The site on this serine/threonine protein kinase from Pseudomonadota posed a mixed chemical problem. Its helices and loops set acidic and basic side chains beside hydrophobic ones, so a binder had to cover nonpolar surface while finding partners for the charges nearby. The binder was a nanobody, numbered here sequentially along its chain. All structures and binding changes came from a computational model that judged predicted interfaces, and none was measured.

Target sequence: MVSAASHWGDWRDAPGLDPQAHQPVEEAIRHVGRQMAEFGQSPQHYGLIHADLRLTNLLLHRGETRVIDFDDCGMGWYLHDLAAAISFVEHHASAPQWIENWLRGYEQVAHISDRELAIVPAMLIQRRIQLTAWVGSHRETEMARSLGDAWSSDTVRLCQRYLAGAALPVGV

Starting nanobody: QVQLVESGGGLVQAEGSLRLSCLVSGDSFDFLALGWYRQAPGKQREFVARILYFGNTHYADSVRGRFTISKDNSKKTLYLQMGSLQPEDTAVYYCRLIAFSGYWGQGTQVTVSS

Folding the sequences together gives this model.
Amino acid sequence: MVSAASHWGDWRDAPGLDPQAHQPVEEAIRHVGRQMAEFGQSPQHYGLIHADLRLTNLLLHRGETRVIDFDDCGMGWYLHDLAAAISFVEHHASAPQWIENWLRGYEQVAHISDRELAIVPAMLIQRRIQLTAWVGSHRETEMARSLGDAWSSDTVRLCQRYLAGAALPVGV
Amino acid sequence: QVQLVESGGGLVQAEGSLRLSCLVSGDSFDFLALGWYRQAPGKQREFVARILYFGNTHYADSVRGRFTISKDNSKKTLYLQMGSLQPEDTAVYYCRLIAFSGYWGQGTQVTVSS
Repeated sequence: MVSAASHWGDWRDAPGLDPQAHQPVEEAIRHVGRQMAEFGQSPQHYGLIHADLRLTNLLLHRGETRVIDFDDCGMGWYLHDLAAAISFVEHHASAPQWIENWLRGYEQVAHISDRELAIVPAMLIQRRIQLTAWVGSHRETEMARSLGDAWSSDTVRLCQRYLAGAALPVGV
Repeated sequence: QVQLVESGGGLVQAEGSLRLSCLVSGDSFDFLALGWYRQAPGKQREFVARILYFGNTHYADSVRGRFTISKDNSKKTLYLQMGSLQPEDTAVYYCRLIAFSGYWGQGTQVTVSS
């Protein structure tokens, strides 16, 4: 799941993260891990076969289309798609509104349980940490350079807000 | 620390109306969703309505059109306006802050007489 050695790299390598900032991120990773383990207790909520096969599974299954951004295509349920939808801009002041609009749209076609709503903060932080690892391993790309050092500092602030119990650890 | 305190329950005749309030106290009123739940005698607690941070609402089918959820952020208060009440609405109504740790109020009794 979320770890220091994710398949995109090590989040510690992201530019702008000093060693003092590592502890909040490490604690957030552990907290997210516990919440995701508890959330995964019901098989009805996890199953790649019910994900949007046109987006992730079709791309990987056919092997014809290349995805330059590896951001969690095929990572599971629509809650992962929520976190993916605001990739790299979780700190944006409008992120809370984007999340609520996504949830409103999703509820037009599917039910969202209390457990699903309660796990949204963990999903957002998990995704942000994965992206931070990606930035660390892709420093030379224009995308990673364009984010700047403040982007990584914002990751730490989002993790701290998550650990303090913020309902939406987004928007700094 | 977050506390949720419901009020406004009571006895009401069928087809009547009632307004529940839930005062949210604590360091933060920063949450994705607040909700109302109910538990009738001998039944499991069930969803009634919820409201998201910016005001988007969702209702259980059994109450849609009859109940209205709202909140007042300045007063840190969640409301449930219940109309066209039926005996089947008789239950203890709970306020909840929808988060992983989950915070519940103590509940307020609503009894609808026929």

Each mutant was built on the running best, initially this nanobody, and compared with it. Mutations always refer to the binder.

L32R with I98M was predicted to give a far worse binder. Leu32, in CDR1, had rested against the target's Leu103, Leu117, Val120 and Leu168, while Ile98, in CDR3, only grazed the surface. The mutant could not be placed reliably. A charge among those hydrophobic residues was a plausible cause, though the methionine may have contributed.

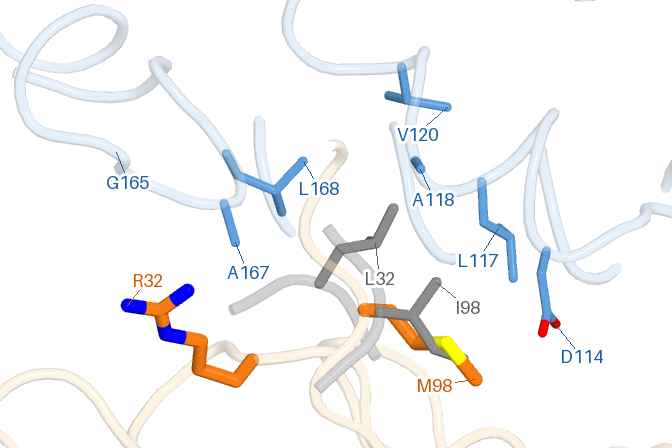
L32R and I98M overlaid on the earlier pose near the target's Leu117, Val120 and Leu168, with old side chains gray, new ones orange and target residues blue. The close-ups each come from a single predicted structure, whose polar contacts are dashed; the discussion ignores those that don't recur across predictions.

Relative to the running best, F54S seemed to disfavor complex formation in the model, though with some doubt. Phe54, in CDR2, had covered the target's Pro96, Gln97 and Glu100, and its backbone had hydrogen-bonded to Glu100. Serine only touched Glu100, suggesting that it was too small to cover this stretch of helix.

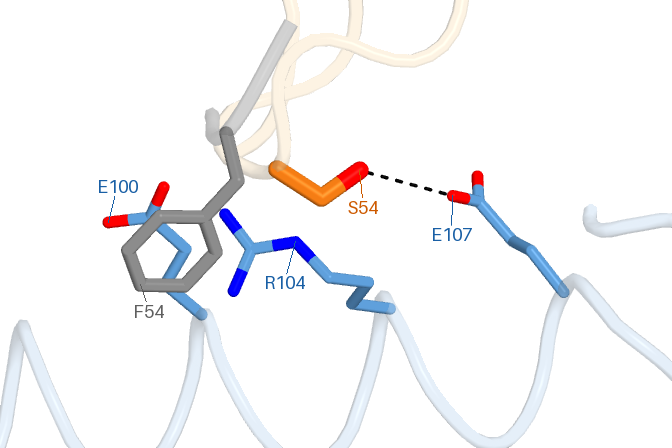
F54S, with the old binder overlaid on the new pose, near the target's Glu100, Arg104 and Glu107.

For N56K, the model expected binding to fall sharply. Asn56, in CDR2, had lain against the target's Arg104 and made a backbone hydrogen bond to Glu100. With lysine, no dependable pose emerged. Its long, positive side chain may have been crowded or repelled by Arg104, despite the acid nearby.

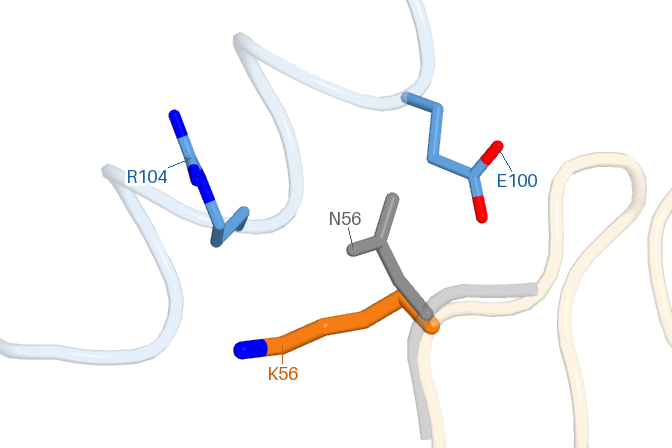
N56K beside the target's Glu100 and Arg104.

With L32I, the binder was predicted to bind the target far better. Isoleucine kept the target's Leu117 and Leu168 but exchanged Leu103 and Val120 for Pro121 and Ala167. Elsewhere, the binder's Ile98 settled against the target's Asp114, and its Phe100 reached the target's His31. Branching closer to the backbone may have seated the binder more snugly. L32I was carried forward.

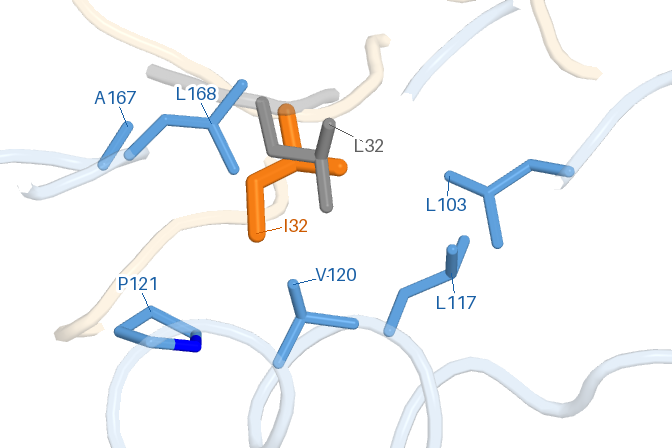
L32I among the target's Leu103, Leu117, Val120, Pro121, Ala167 and Leu168.

As for F54P with A99S, the binder ended up with much weaker predicted binding. Ala99, in CDR3, had only brushed the target's Ala118 and Ala167, whereas Phe54 had a backbone hydrogen bond to the target's Glu100. The model found no convincing pose. Proline lacks an amide hydrogen and restricts the backbone, so it could have disrupted CDR2, but it was not tested alone.

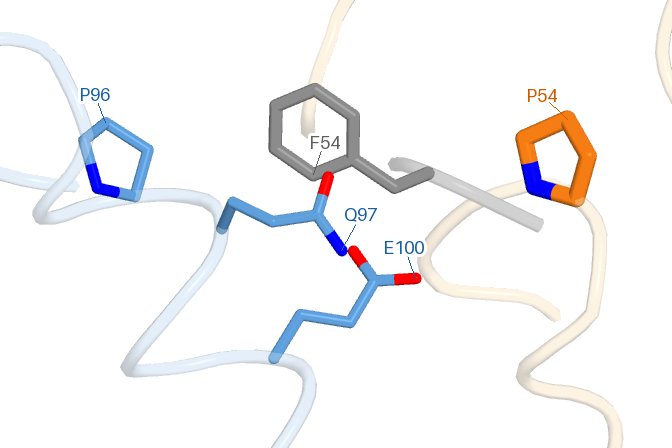
F54P overlaid on the earlier pose beside the target's Pro96, Gln97 and Glu100.

When the binder underwent N56D and F100L, its complex was expected to form less readily. In the running best, Asn56 hydrogen-bonded to the target's Glu100 and Arg104. Aspartate made a salt bridge with Arg104 but brought like charge close to Glu100, and the binder's Tyr53 lost its backbone bond to that glutamate. In CDR3, Leu100 gave up Phe100's contacts with the target's His31, Tyr162 and Gly165 and moved toward Phe39, Ala118 and Ile119. Either change could have been costly.

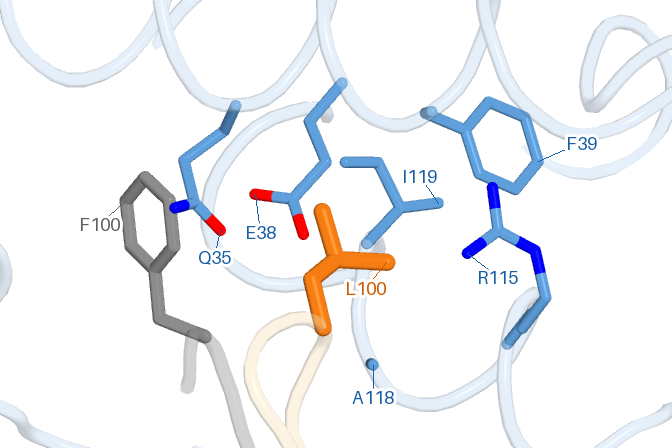
F100L, with the old binder overlaid on the new pose, near the target's Gln35, Phe39, Ala118 and Ile119.

L52I with N56D was predicted to make a much poorer binder. In CDR2, Leu52 had touched the target's Glu100 and Leu103, but isoleucine reached only Glu100. Asp56 again paired with the target's Arg104 while sitting close to Glu100, and the binder's Tyr53 again lost its backbone bond. The recurrence suggested that an acid at 56 unsettled the loop, although the lost hydrophobic contact may also have mattered.

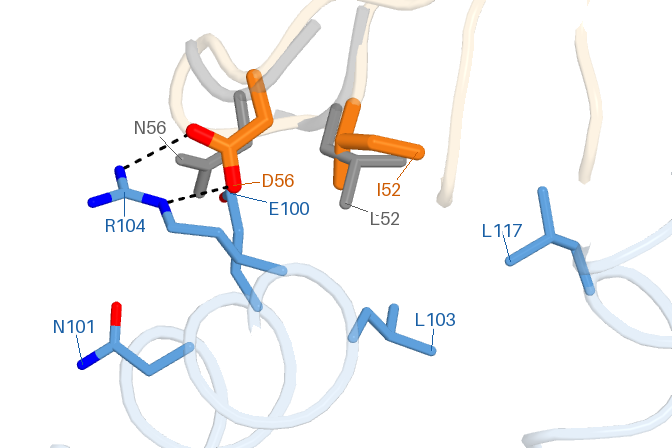
L52I and N56D near the target's Glu100, Leu103, Arg104 and Leu117.

Compared with the running best, L52K with N56W appeared to disfavor the modelled complex. Lys52 kept leucine's contacts and added a salt bridge to the target's Glu107, while the binder's His58 lost touch with that residue. Trp56 kept the backbone bond to the target's Glu100 but lacked asparagine's other hydrogen bonds to Glu100 and Arg104. The new ion pair apparently did not offset these losses.

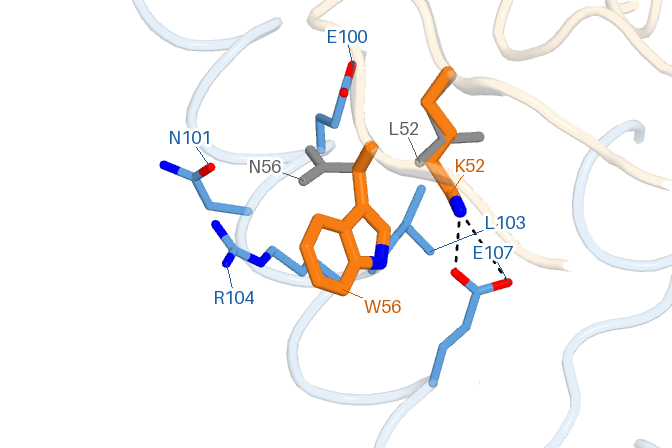
L52K and N56W near the target's Glu100, Leu103, Arg104 and Glu107.

For N56S with G102L, the model expected binding to rise. Serine, small and neutral, preserved asparagine's hydrogen bonds to the target's Glu100 and Arg104. In CDR3, Gly102 had made no lasting contact, whereas leucine lay against the target's Asp114, Arg115 and Ala118. The added surface was a plausible source of the gain, though neither mutation was isolated. Both were kept.

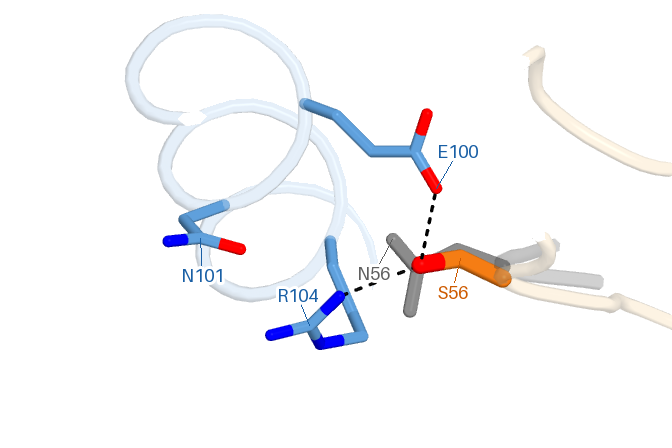
N56S beside the target's Glu100, Asn101 and Arg104.

With D30Y and I98V, the binder was expected to bind far worse. Asp30, in CDR1, had hydrogen-bonded to the backbone of the target's Ala167. Tyrosine spread along that loop and bonded to the backbones of Ala166, Ala167 and Leu168. Val98 retained isoleucine's partners, the target's Asp114, Leu117 and Ala118. Although the binder's Ser56 no longer rested against the target's Arg104, the contacts did not explain so large a drop.

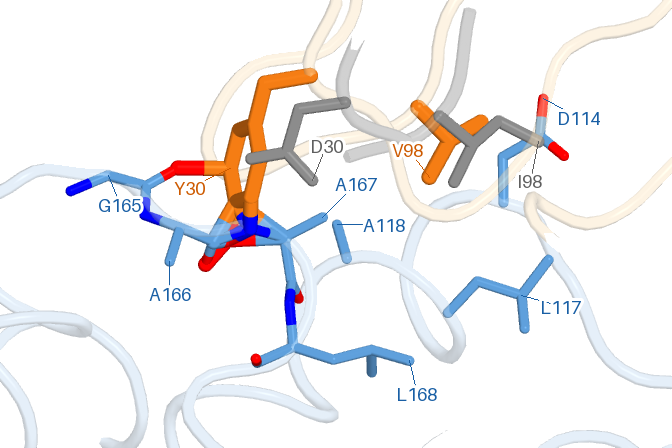
D30Y and I98V near the target's Asp114, Leu117, Ala118, Ala166, Ala167 and Leu168.

As for D30R with I32L, predicted binding ended up much weaker. Arg30 lost aspartate's hold on the target's Ala167 and found no stable partner. Leu32 merely skimmed Ala167, leaving the target's Leu117, Pro121 and Leu168 behind. Because leucine had been well seated in the starting design, arginine may have helped pull CDR1 away.

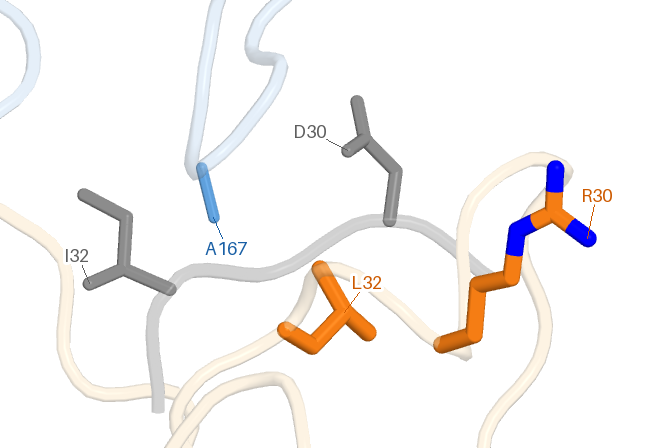
D30R and I32L, with the old binder overlaid on the new pose, near the target's Ala167.

Once the binder underwent R50P and R96K, its complex was predicted to form far less readily. Arg50, in CDR2, had made salt bridges with the target's Glu107 and Asp114, bonded to the backbone of Ile112 and leaned on Leu117. Arg96, in CDR3, had also paired with Asp114. No trustworthy pose was obtained. Proline could not supply Arg50's charge or hydrogen bonds, and lysine kept Arg96's charge with a different geometry, so both may have weakened this network.

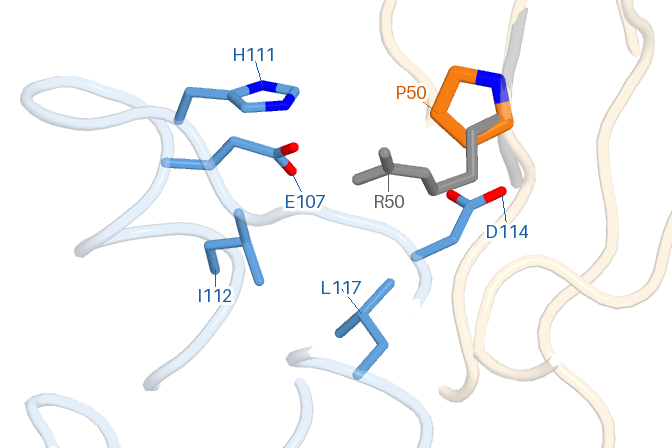
R50P overlaid on the earlier pose near the target's Glu107, Ile112, Asp114 and Leu117.

F54L with F100Q was predicted to give a better binder. Leu54 kept phenylalanine's contacts with the target's Pro96, Gln97 and Glu100, so a ring seemed unnecessary there. The binder's Gln100 let go of the target's His31 and Gln35, stayed against Pro121, Tyr162 and Gly165, and added hydrogen bonds to the backbones of Tyr162 and Ala166. An amide plausibly suited that exposed backbone, although the gain belonged to the pair. Both mutations entered the running best.

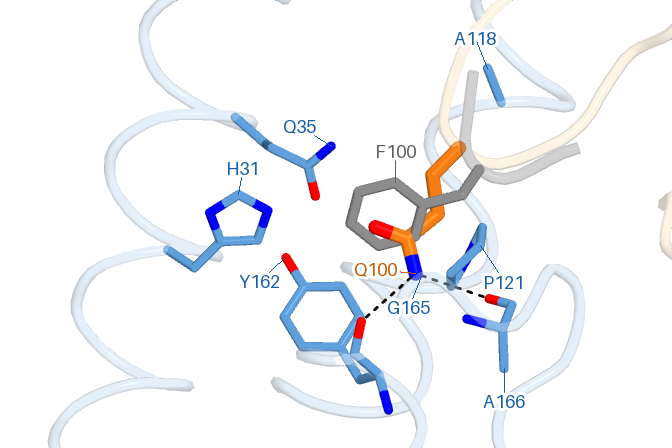
F100Q near the target's His31, Gln35, Pro121, Tyr162, Gly165 and Ala166.

Relative to the running best, F31Y seemed to leave predicted complex formation about the same. Both rings at this CDR1 position made only glancing contact with the target's Ala167, so the added hydroxyl apparently had little to engage. Phe31 was retained.

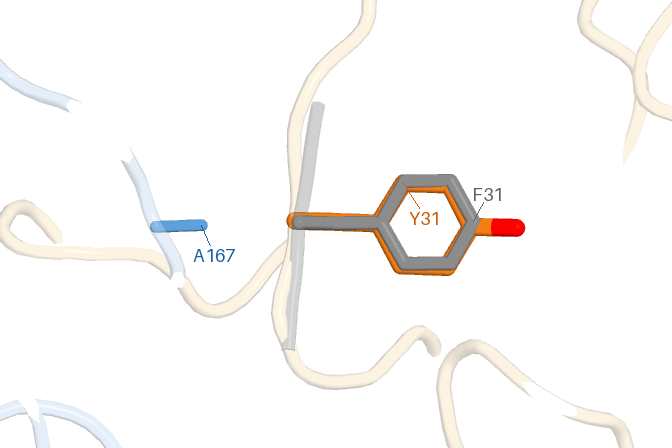
F31Y beside the target's Ala167.

For D30V with Q100L, the model expected binding to fall. Val30 touched the target's Ala166 and Ala167 without aspartate's hydrogen bond. Leu100 kept only the target's Pro121 and lost glutamine's bonds to the backbone. Elsewhere, the binder's Arg50 lost its salt bridge to the target's Asp114, and Ile32 and Leu102 each made less contact. Removing polar anchors may have loosened the wider interface.

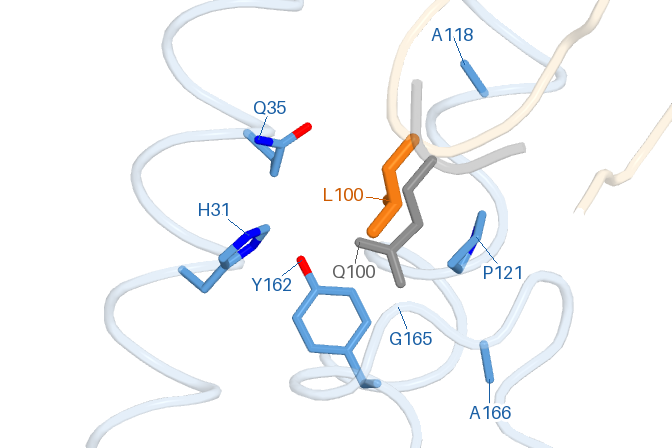
Q100L near the target's Pro121, Tyr162, Gly165 and Ala166.

The best design overall carried L32I, F54L, N56S, F100Q and G102L. Its interface was modelled with confidence, and it was predicted to bind far better than the starting nanobody.

Final nanobody: QVQLVESGGGLVQAEGSLRLSCLVSGDSFDFIALGWYRQAPGKQREFVARILYLGSTHYADSVRGRFTISKDNSKKTLYLQMGSLQPEDTAVYYCRLIAQSLYWGQGTQVTVSS

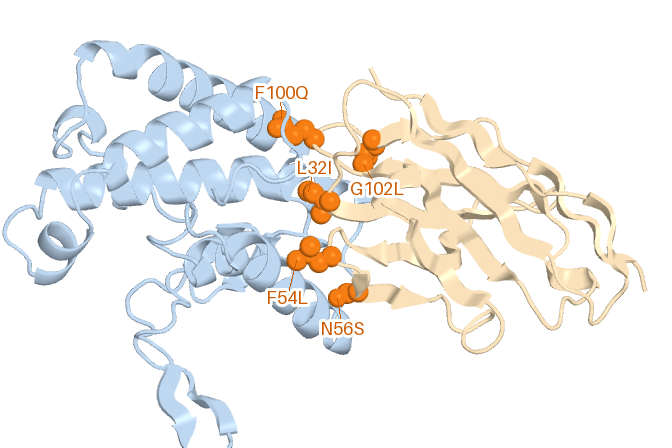
The final complex, with the target pale blue, the binder pale orange and side chains that differ from the start shown as orange spheres.

The predictions favored a hydrophobic residue at binder position 32, preferably isoleucine, against the target's Leu117 and Leu168. The best design added nonpolar cover through Leu52 and Leu54 along the helix bearing the target's Glu100, and through Ile98 and Leu102 around the target's Asp114 and Ala118. Its Arg50 and Arg96 paired with Asp114, aided by a hydrogen bond from framework Tyr37, and Arg50 also reached the target's Glu107.

Favored designs kept the CDR2 backbone bonded to the target's Glu100 and had a small, neutral hydrogen-bonding residue at binder position 56. They also met the target's backbone around Tyr162, Ala166 and Ala167 with polar side chains, the binder's Asp30 and Gln100. The predictions argued against lysine at 56 and, less firmly, serine at 54. On the evidence of paired mutations only, they also disfavored arginine at 32, proline at 50 or 54, aspartate or tryptophan at 56, leucine at 100 and the tested replacements for Asp30.